The surface that the binder covers is made of one face of a helix, a neighbouring stretch of beta strand and the loops around them. It belongs to a DUF4262 domain-containing protein from Actinomycetes, and the binder is an 84-residue minibinder.

Target sequence: MCWQCDHPGATRQDYLDELRGLVMKNGWAVQYVEADPPFAYTVGLSGAGLPELLITGLPPARSMLLLNEMAHYMVHEVEPAPGDTMTFPDGSGAEFVEVTHPDVHMGWAVAFRSGPIRGLQIAWRDERGHSPWCPDFNSGGRRQPVLGTRGPVDT

Starting binder sequence: GKLRFSVNFDGRRLNFEVDVDVEGHIDRDYELRRTLYVTVNGRRHRVEITIRREKEQPYRFRVTVYIRDGERWKFYFLIVYLRR

Predicted structure:
Amino acid sequence: MCWQCDHPGATRQDYLDELRGLVMKNGWAVQYVEADPPFAYTVGLSGAGLPELLITGLPPARSMLLLNEMAHYMVHEVEPAPGDTMTFPDGSGAEFVEVTHPDVHMGWAVAFRSGPIRGLQIAWRDERGHSPWCPDFNSGGRRQPVLGTRGPVDT
Amino acid sequence: GKLRFSVNFDGRRLNFEVDVDVEGHIDRDYELRRTLYVTVNGRRHRVEITIRREKEQPYRFRVTVYIRDGERWKFYFLIVYLRR
């Protein structure tokens, strides 16, 4: 359920104030966009000099889980580079991709900031370990748009 | 106590065991960092381990394993509970 659906009289500024509260409390907020395919991204990491994180093609709960876990790691440990990989506790994997034109995709993160943003996509692997650029990804069924060009992981 | 955890890297299961001092830090946050090297399939890899625990959850540890693989890092994010 989206915040604005629960607050039909709310202005753009009212939502920015809600986001400010969440970011002050938690360090970042997560925005989910019900597009086709859907995507989600963080708001507020830019204030700490970090890229905003983005994930596409997943339902809300999974998107929130992965974004929050990676955001927590990035805030407390180290920022991954494009081409780096990660394995989540459940054994699932991902590769990081720098987002091209992050301002086009992460509207509330742009609205929240006072300067330019960077974006880093979590390009998740399917249950057989295939990345979205693999022909066998989800047997060609489910889409995961990759909003940038892969880093120099190999030749 | 002892934390035990494993990751799958380069076709091998790598097992780790790290001593942690929960009782000496029960009322405060805990952090431990370790650097070590492993040899996997004939190649030597630098491994960095960060172990974190919040005082509010004294037996639940967040473990990050970083394995250097060529010019990139492979990250493994684990939640590990202390065994009694």
């Amino acid at each position: 359920m989206c915040w604005q659906c629960d607050h039909p009289g709310a202005t753009r500024q009212d939502y920015l104030d809600e986001l400010r509260g969440l970011v002050m409390k938690n360090g970042w907020a997560v925005q989910y966009v019900e597009a086709d395919p859907p995507f989600a991204y963080t708001v507020g990491l830019s204030g700490a000099g970090l890229p905003e994180l983005l994930i596409t093609g997943l339902p809300p709960a999974r998107s929130m889980l992965l974004l929050n876990e990676m955001a927590h790691y990035m805030v407390h440990e180290v920022e991954p580079a494009p081409g780096d990989t990660m394995t989540f506790p459940d054994g699932s994997g991902a590769e990081f991709v720098e987002v091209t034109h992050p301002d086009v995709h992460m509207g509330w993160a742009v609205a929240f900031r006072s300067g330019p943003i960077r974006g880093l996509q979590i390009a998740w692997r399917d249950e057989r370990g295939h990345s979205p650029w693999c022909p066998d990804f989800n047997s060609g069924g489910r889409r995961q748009p990759v909003l940038g060009t892969r880093g120099p992981v190999d030749t | 106590g002892k934390l035990r955890f494993s990751v799958n890297f380069d076709g091998r299961r790598l097992n780790f065991e790290v001593d942690v001092d929960v009782e000496g830090h029960i009322d405060r946050d805990y952090e431990l960092r370790r650097t070590l090297y492993v040899t996997v399939n004939g190649r030597r890899h630098r491994v960095e381990i960060t172990i974190r625990r919040e005082k509010e959850q004294p037996y639940r540890f967040r473990v990050t394993v970083y394995i250097r693989d060529g010019e990139r890092w492979k990250f493994y994010f684990l939640i590990v509970y202390l065994r009694r």

All structures and binding effects here are computed, not measured, and they may be mistaken. Each candidate is made from the best design so far, called the reference, and is compared with it. The first reference is the starting binder, which the prediction cannot place on the target with confidence.

The candidate bearing R52H is predicted to engage the target less tightly than the reference does. On binder strand 4, a long, positively charged arginine gives way to a shorter, mostly neutral histidine. Neither design has a dependable pose, so contacts cannot explain the difference. Arg52 stays.

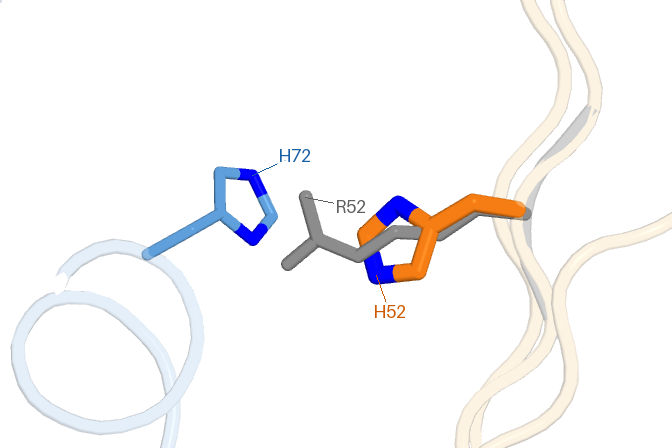
R52H near target His72, with the old binder laid onto the new pose, the old side chain in gray, the new one in orange and the target in blue. These views use one predicted model apiece and draw its polar contacts as dashes; the text follows the consensus of the predictions, so the two can differ.

For R62S, the predicted verdict is destabilizing for binding. Serine removes both the charge and the reach of the arginine on binder strand 5. Either could matter, but the placement is still too uncertain to identify a lost partner, and the mutation is dropped.

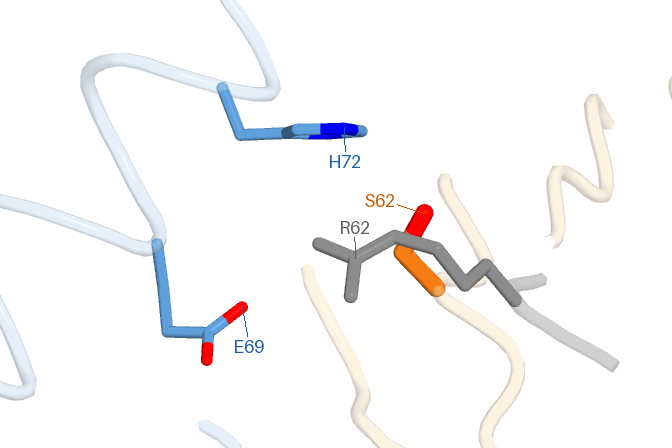
R62S, with target Glu69 and His72.

Computationally, the candidate carrying F77L binds favorably compared with the reference. The binder now takes up a well-defined position. Its Leu77, on strand 6, nestles against target Tyr73, Met86, Phe88 and Pro89, while its backbone hydrogen bonds to that of target Thr87. This largely nonpolar patch lies between the target's helix and strand, and leucine probably fits it more easily than a broad, rigid phenyl ring. This candidate becomes the reference.

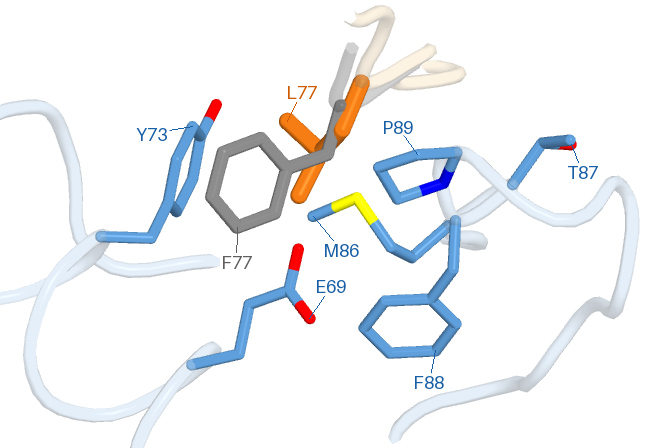
F77L among target Glu69, Tyr73, Met86, Thr87, Phe88 and Pro89.

With Y66F/K74E, the binder is expected to hold the target far less tightly than the reference does. Binder Tyr66, on strand 5, hydrogen bonds to target Glu77 and rests on Val78, while binder Lys74, on strand 6, only grazes target Thr85. The mutated binder has no reliable placement. Phenylalanine lacks the hydrogen-bonding hydroxyl, and glutamate brings negative charge toward an acidic target. Either could be responsible, and neither is kept.

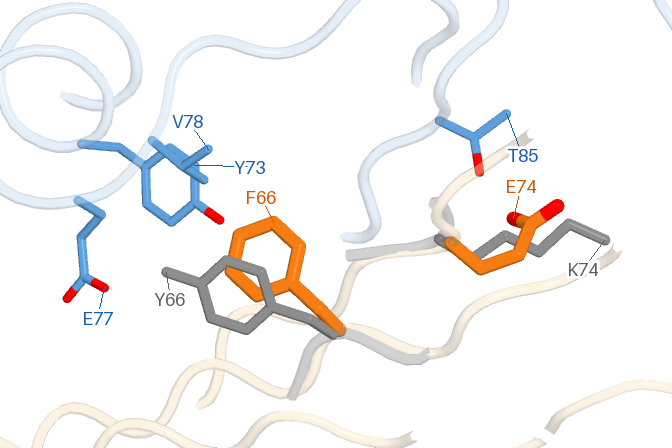
Y66F/K74E laid onto the earlier design's pose, with target Tyr73, Glu77, Val78 and Thr85.

The mutation L77E is modelled as strongly destabilizing for binding. Leucine's packing against target Tyr73, Met86, Phe88 and Pro89 gives way to an uncertain pose. Burying a carboxylate among these side chains would strip it of water without supplying a countercharge, a likely reason for so large a loss. Leu77 stays.

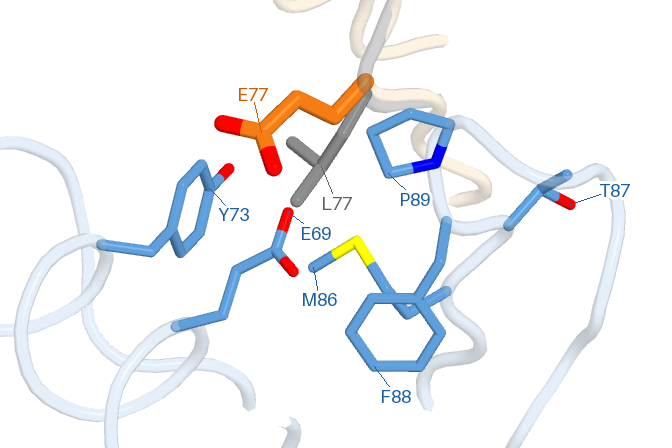
L77E laid onto the earlier design's pose, with target Glu69, Tyr73, Met86, Thr87, Phe88 and Pro89.

In the calculation, the Y37F candidate binds comparably to the reference. Position 37, on binder strand 3, makes no lasting contact with the target as either tyrosine or phenylalanine, so the hydroxyl appears to matter little to the interface. The reference is unchanged.

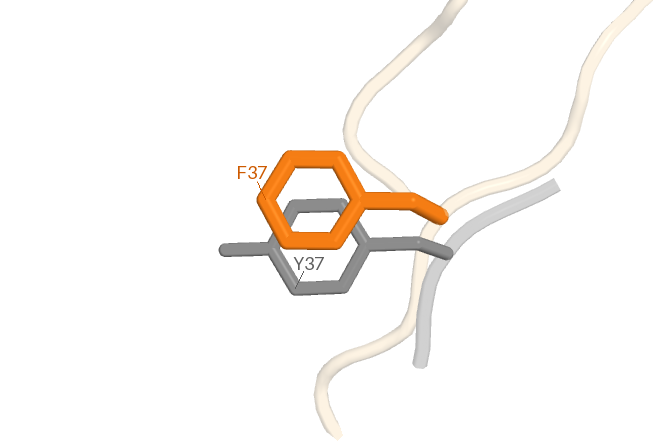
Y37F, with no target residue close enough to be drawn.

The binder bearing D69N is predicted to engage the target less tightly than the reference. Binder Asp69, on strand 5, only brushes target Asp154, and with asparagine the pose is no longer trustworthy. Removing one of two nearby negative charges might seem helpful, so the contacts do not explain this result. Asp69 is retained.

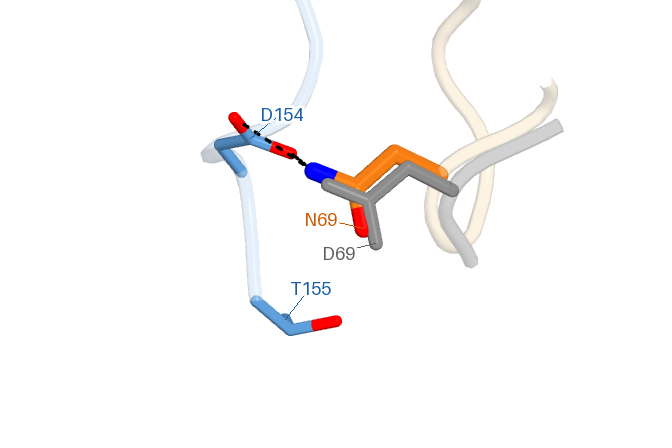
D69N, with target Asp154 and Thr155.

For R62M/L78K, the computed verdict is a large loss of binding. In the reference, binder Arg62 forms a salt bridge with Glu69 on the target helix, whereas binder Leu78, on strand 6, has no consistent target partner. The candidate cannot be placed with confidence. Methionine is unable to form that bridge, which makes it a plausible cause, although the lysine could also disturb the binder's own sheet. Both mutations are set aside.

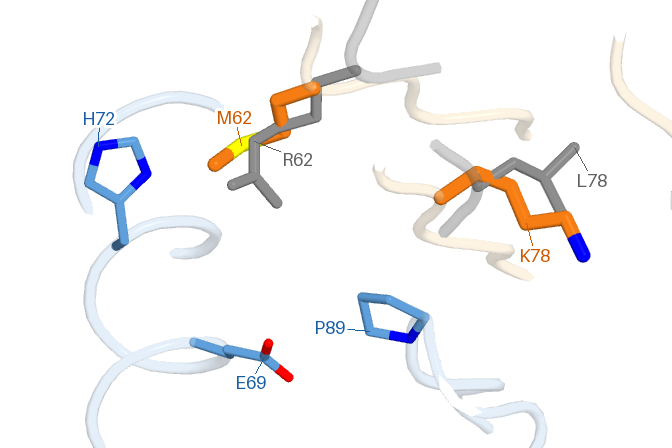
R62M/L78K, with target Glu69, His72 and Pro89.

Computationally, T64W/L77F binds unfavorably compared with the reference. Binder Thr64, on strand 5, lies against target Tyr73, the same ring that binder Leu77 touches. Enlarging both side chains may crowd this spot, and the pose becomes unresolved. Since phenylalanine at 77 already ranks below leucine, the tryptophan's own effect is unknown. Thr64 and Leu77 remain.

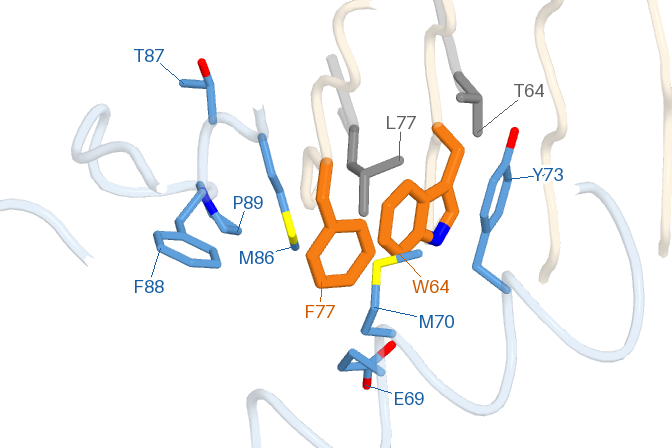
T64W/L77F, with target Glu69, Met70, Tyr73, Met86, Thr87, Phe88 and Pro89.

The K74I candidate is expected to grip the target less tightly than the reference does. Binder Lys74 makes only glancing contact with target Thr85, yet the isoleucine version has no settled position. So light a contact does not account for the loss, though the site may prefer a polar side chain. Lys74 stays.

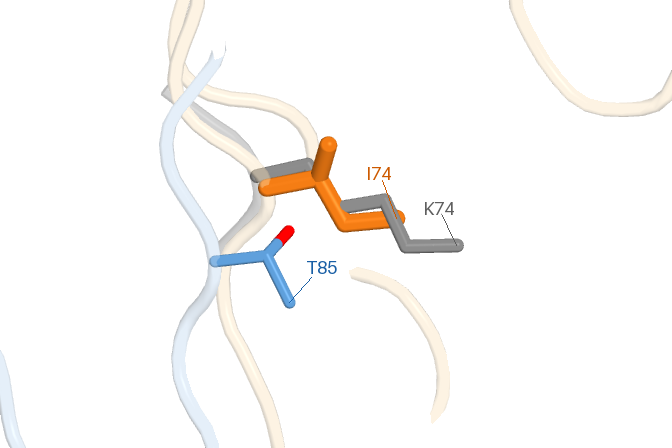
K74I beside target Thr85.

R52A is predicted to be destabilizing for binding. Binder Arg52 sits just within reach of target His76 and Glu77, and cutting it back to alanine leaves the pose in doubt. Both histidine and alanine rank below arginine here, which suggests that a long, positive side chain near target Glu77 is useful even without close packing. The reference stands.

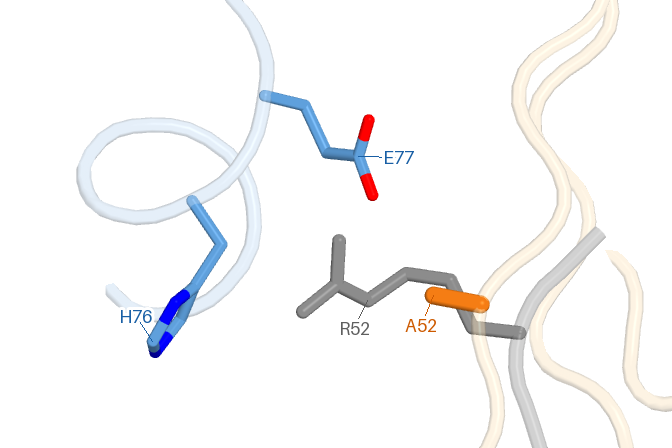
R52A, with target His76 and Glu77.

As modelled, the candidate carrying L77I binds less favorably than the reference. Leucine's seat among target Tyr73, Met86, Phe88 and Pro89 is not reliably reproduced by isoleucine, which has the same size but branches closer to the backbone. With phenylalanine and glutamate also ranking lower, this site seems to select for shape as well as nonpolar character. Leucine is kept.

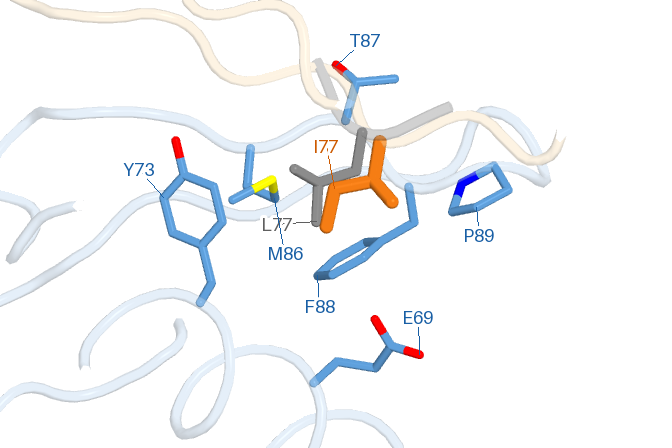
L77I laid onto the earlier design's pose, with target Glu69, Tyr73, Met86, Thr87, Phe88 and Pro89.

The binder bearing F75I is predicted to engage the target far more tightly than the reference does. On binder strand 6, Phe75 touches target Val78, Pro80, Asp84 and Met86. Isoleucine keeps only Met86 from that set, along with the backbone hydrogen bonds to target Thr85 and Thr87. Elsewhere, binder Arg52 gains a salt bridge with target Glu77 and binder Lys74 settles against target Thr85, while binder Thr50 loses its packing on target Glu77.

A side chain can thus touch less and serve better. Isoleucine favors the strand conformation, and its smaller bulk may let the paired strands sit together more comfortably. This candidate, carrying F75I/F77L, is the new reference.

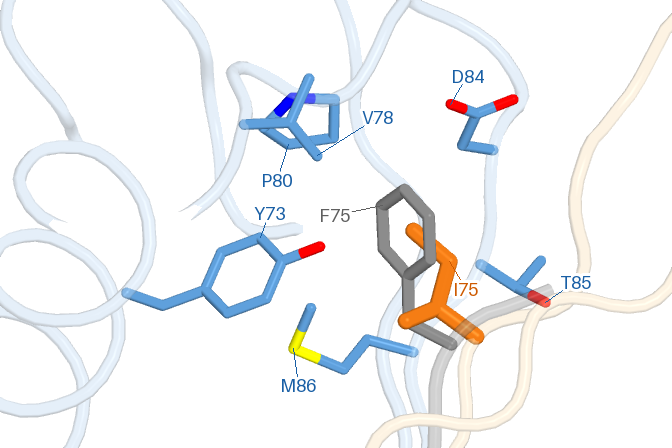
F75I among target Tyr73, Val78, Pro80, Asp84, Thr85 and Met86.

For R62S/I75T, the predicted verdict is strongly destabilizing. Binder Arg62 only skims target His72 in this reference, and serine makes no stable contact. Binder Thr75 preserves the backbone bonds to target Thr85 and Thr87 and still meets Met86. Farther off, binder Arg52 no longer packs against target Glu77, and hydrogen bonds from binder Thr64 to target Glu77 and from binder Tyr66 to target Tyr73 disappear.

Threonine branches like isoleucine but is more polar, so it may be a poorer partner for methionine. However, R62S alone is unfavorable in the starting binder, so the loss cannot be assigned to I75T. Neither is carried forward.

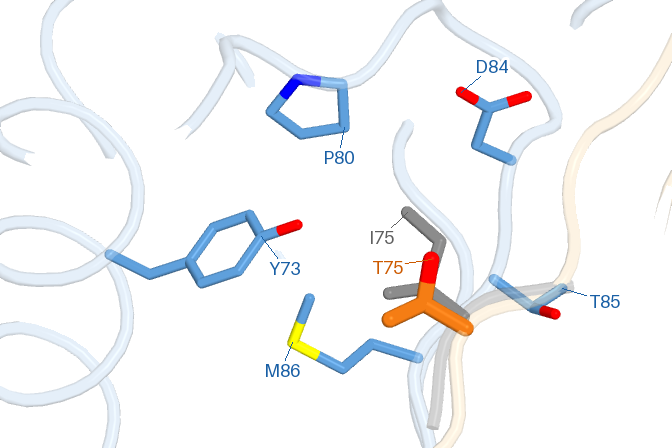
I75T, with target Tyr73, Pro80, Asp84, Thr85 and Met86.

Computationally, the candidate carrying Y66R/E71R binds favorably compared with the reference. Binder Arg66 keeps the tyrosine's hydrogen bond to target Tyr73 and its contact with Val78, but gives up the bond to Glu77 and the packing on Tyr73. In a binder loop, Glu71 lies close to the like charge of target Asp154, whereas Arg71 lightly touches Pro152 and Asp154.

Target Glu77 also changes partners, losing binder Arg52 while gaining a salt bridge from binder Arg33 and both a hydrogen bond and packing from binder Thr50. Binder Lys74 eases away from target Thr85. Relief of repulsion and added positive charge plausibly suit this acidic surface, although neither mutation is tested alone. Both pass into the reference.

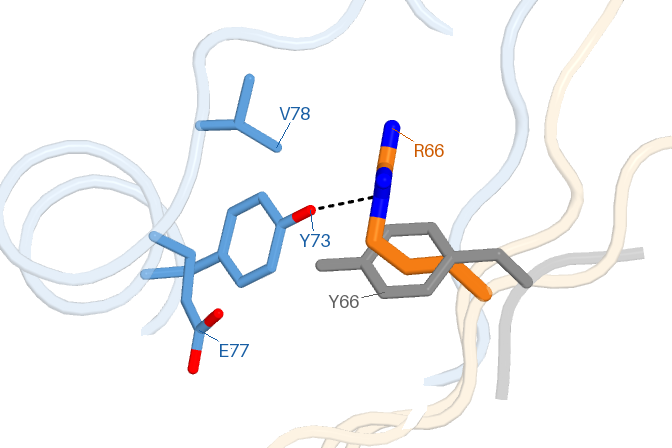
Y66R, with target Tyr73, Glu77 and Val78.

The K74N candidate is predicted to engage the target about as tightly as the reference does. Asparagine hydrogen bonds to target Thr85, which the lysine scarcely reaches. The new bond may simply replace one made with water, giving little net gain. The reference keeps Lys74.

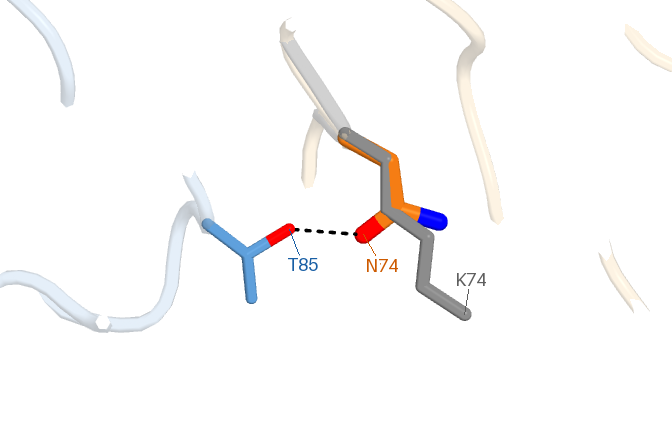
K74N beside target Thr85.

The best design overall carries Y66R/E71R/F75I/F77L. It ranks far above the starting binder in predicted binding, and its interface is modelled with confidence.

Final binder sequence: GKLRFSVNFDGRRLNFEVDVDVEGHIDRDYELRRTLYVTVNGRRHRVEITIRREKEQPYRFRVTVRIRDGRRWKIYLLIVYLRR

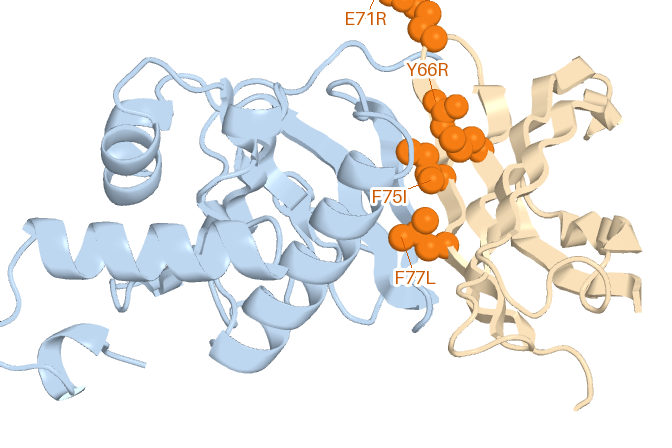
The whole final complex, with the target in pale blue, the binder in pale orange and the side chains that differ from the start as orange spheres.

The predictions favor a binder that pairs a strand with the target's strand. Binder Trp73, Ile75 and Leu77 supply the backbone hydrogen bonds to target Thr85 and Thr87. Positions 75 and 77 do best with medium-sized aliphatic side chains, isoleucine and leucine respectively, lying against target Tyr73 and Met86. Alongside them, binder Tyr76 and Ile79 cover target Thr87 and Pro89, and binder Arg72 reaches the backbone of target Gly83 and forms a salt bridge with Glu95, despite the nearby positive charge of target Arg150.

Along the target's helix and the loop after it, the preference is for polar and positive side chains. Binder Arg62 pairs with target Glu69, and binder Arg33, Thr50 and Thr64 surround target Glu77. Binder Arg52 rests on target His76, and binder Arg66 hydrogen bonds to target Tyr73. The arginines at 66 and 71 are supported only as a pair.

The predictions argue against phenylalanine at binder position 75 or 77, glutamate or isoleucine at 77, shorter replacements for Arg52 or Arg62, isoleucine at 74 and, for unclear reasons, asparagine at 69. They tolerate phenylalanine at 37 and asparagine at 74, with no expected gain in binding.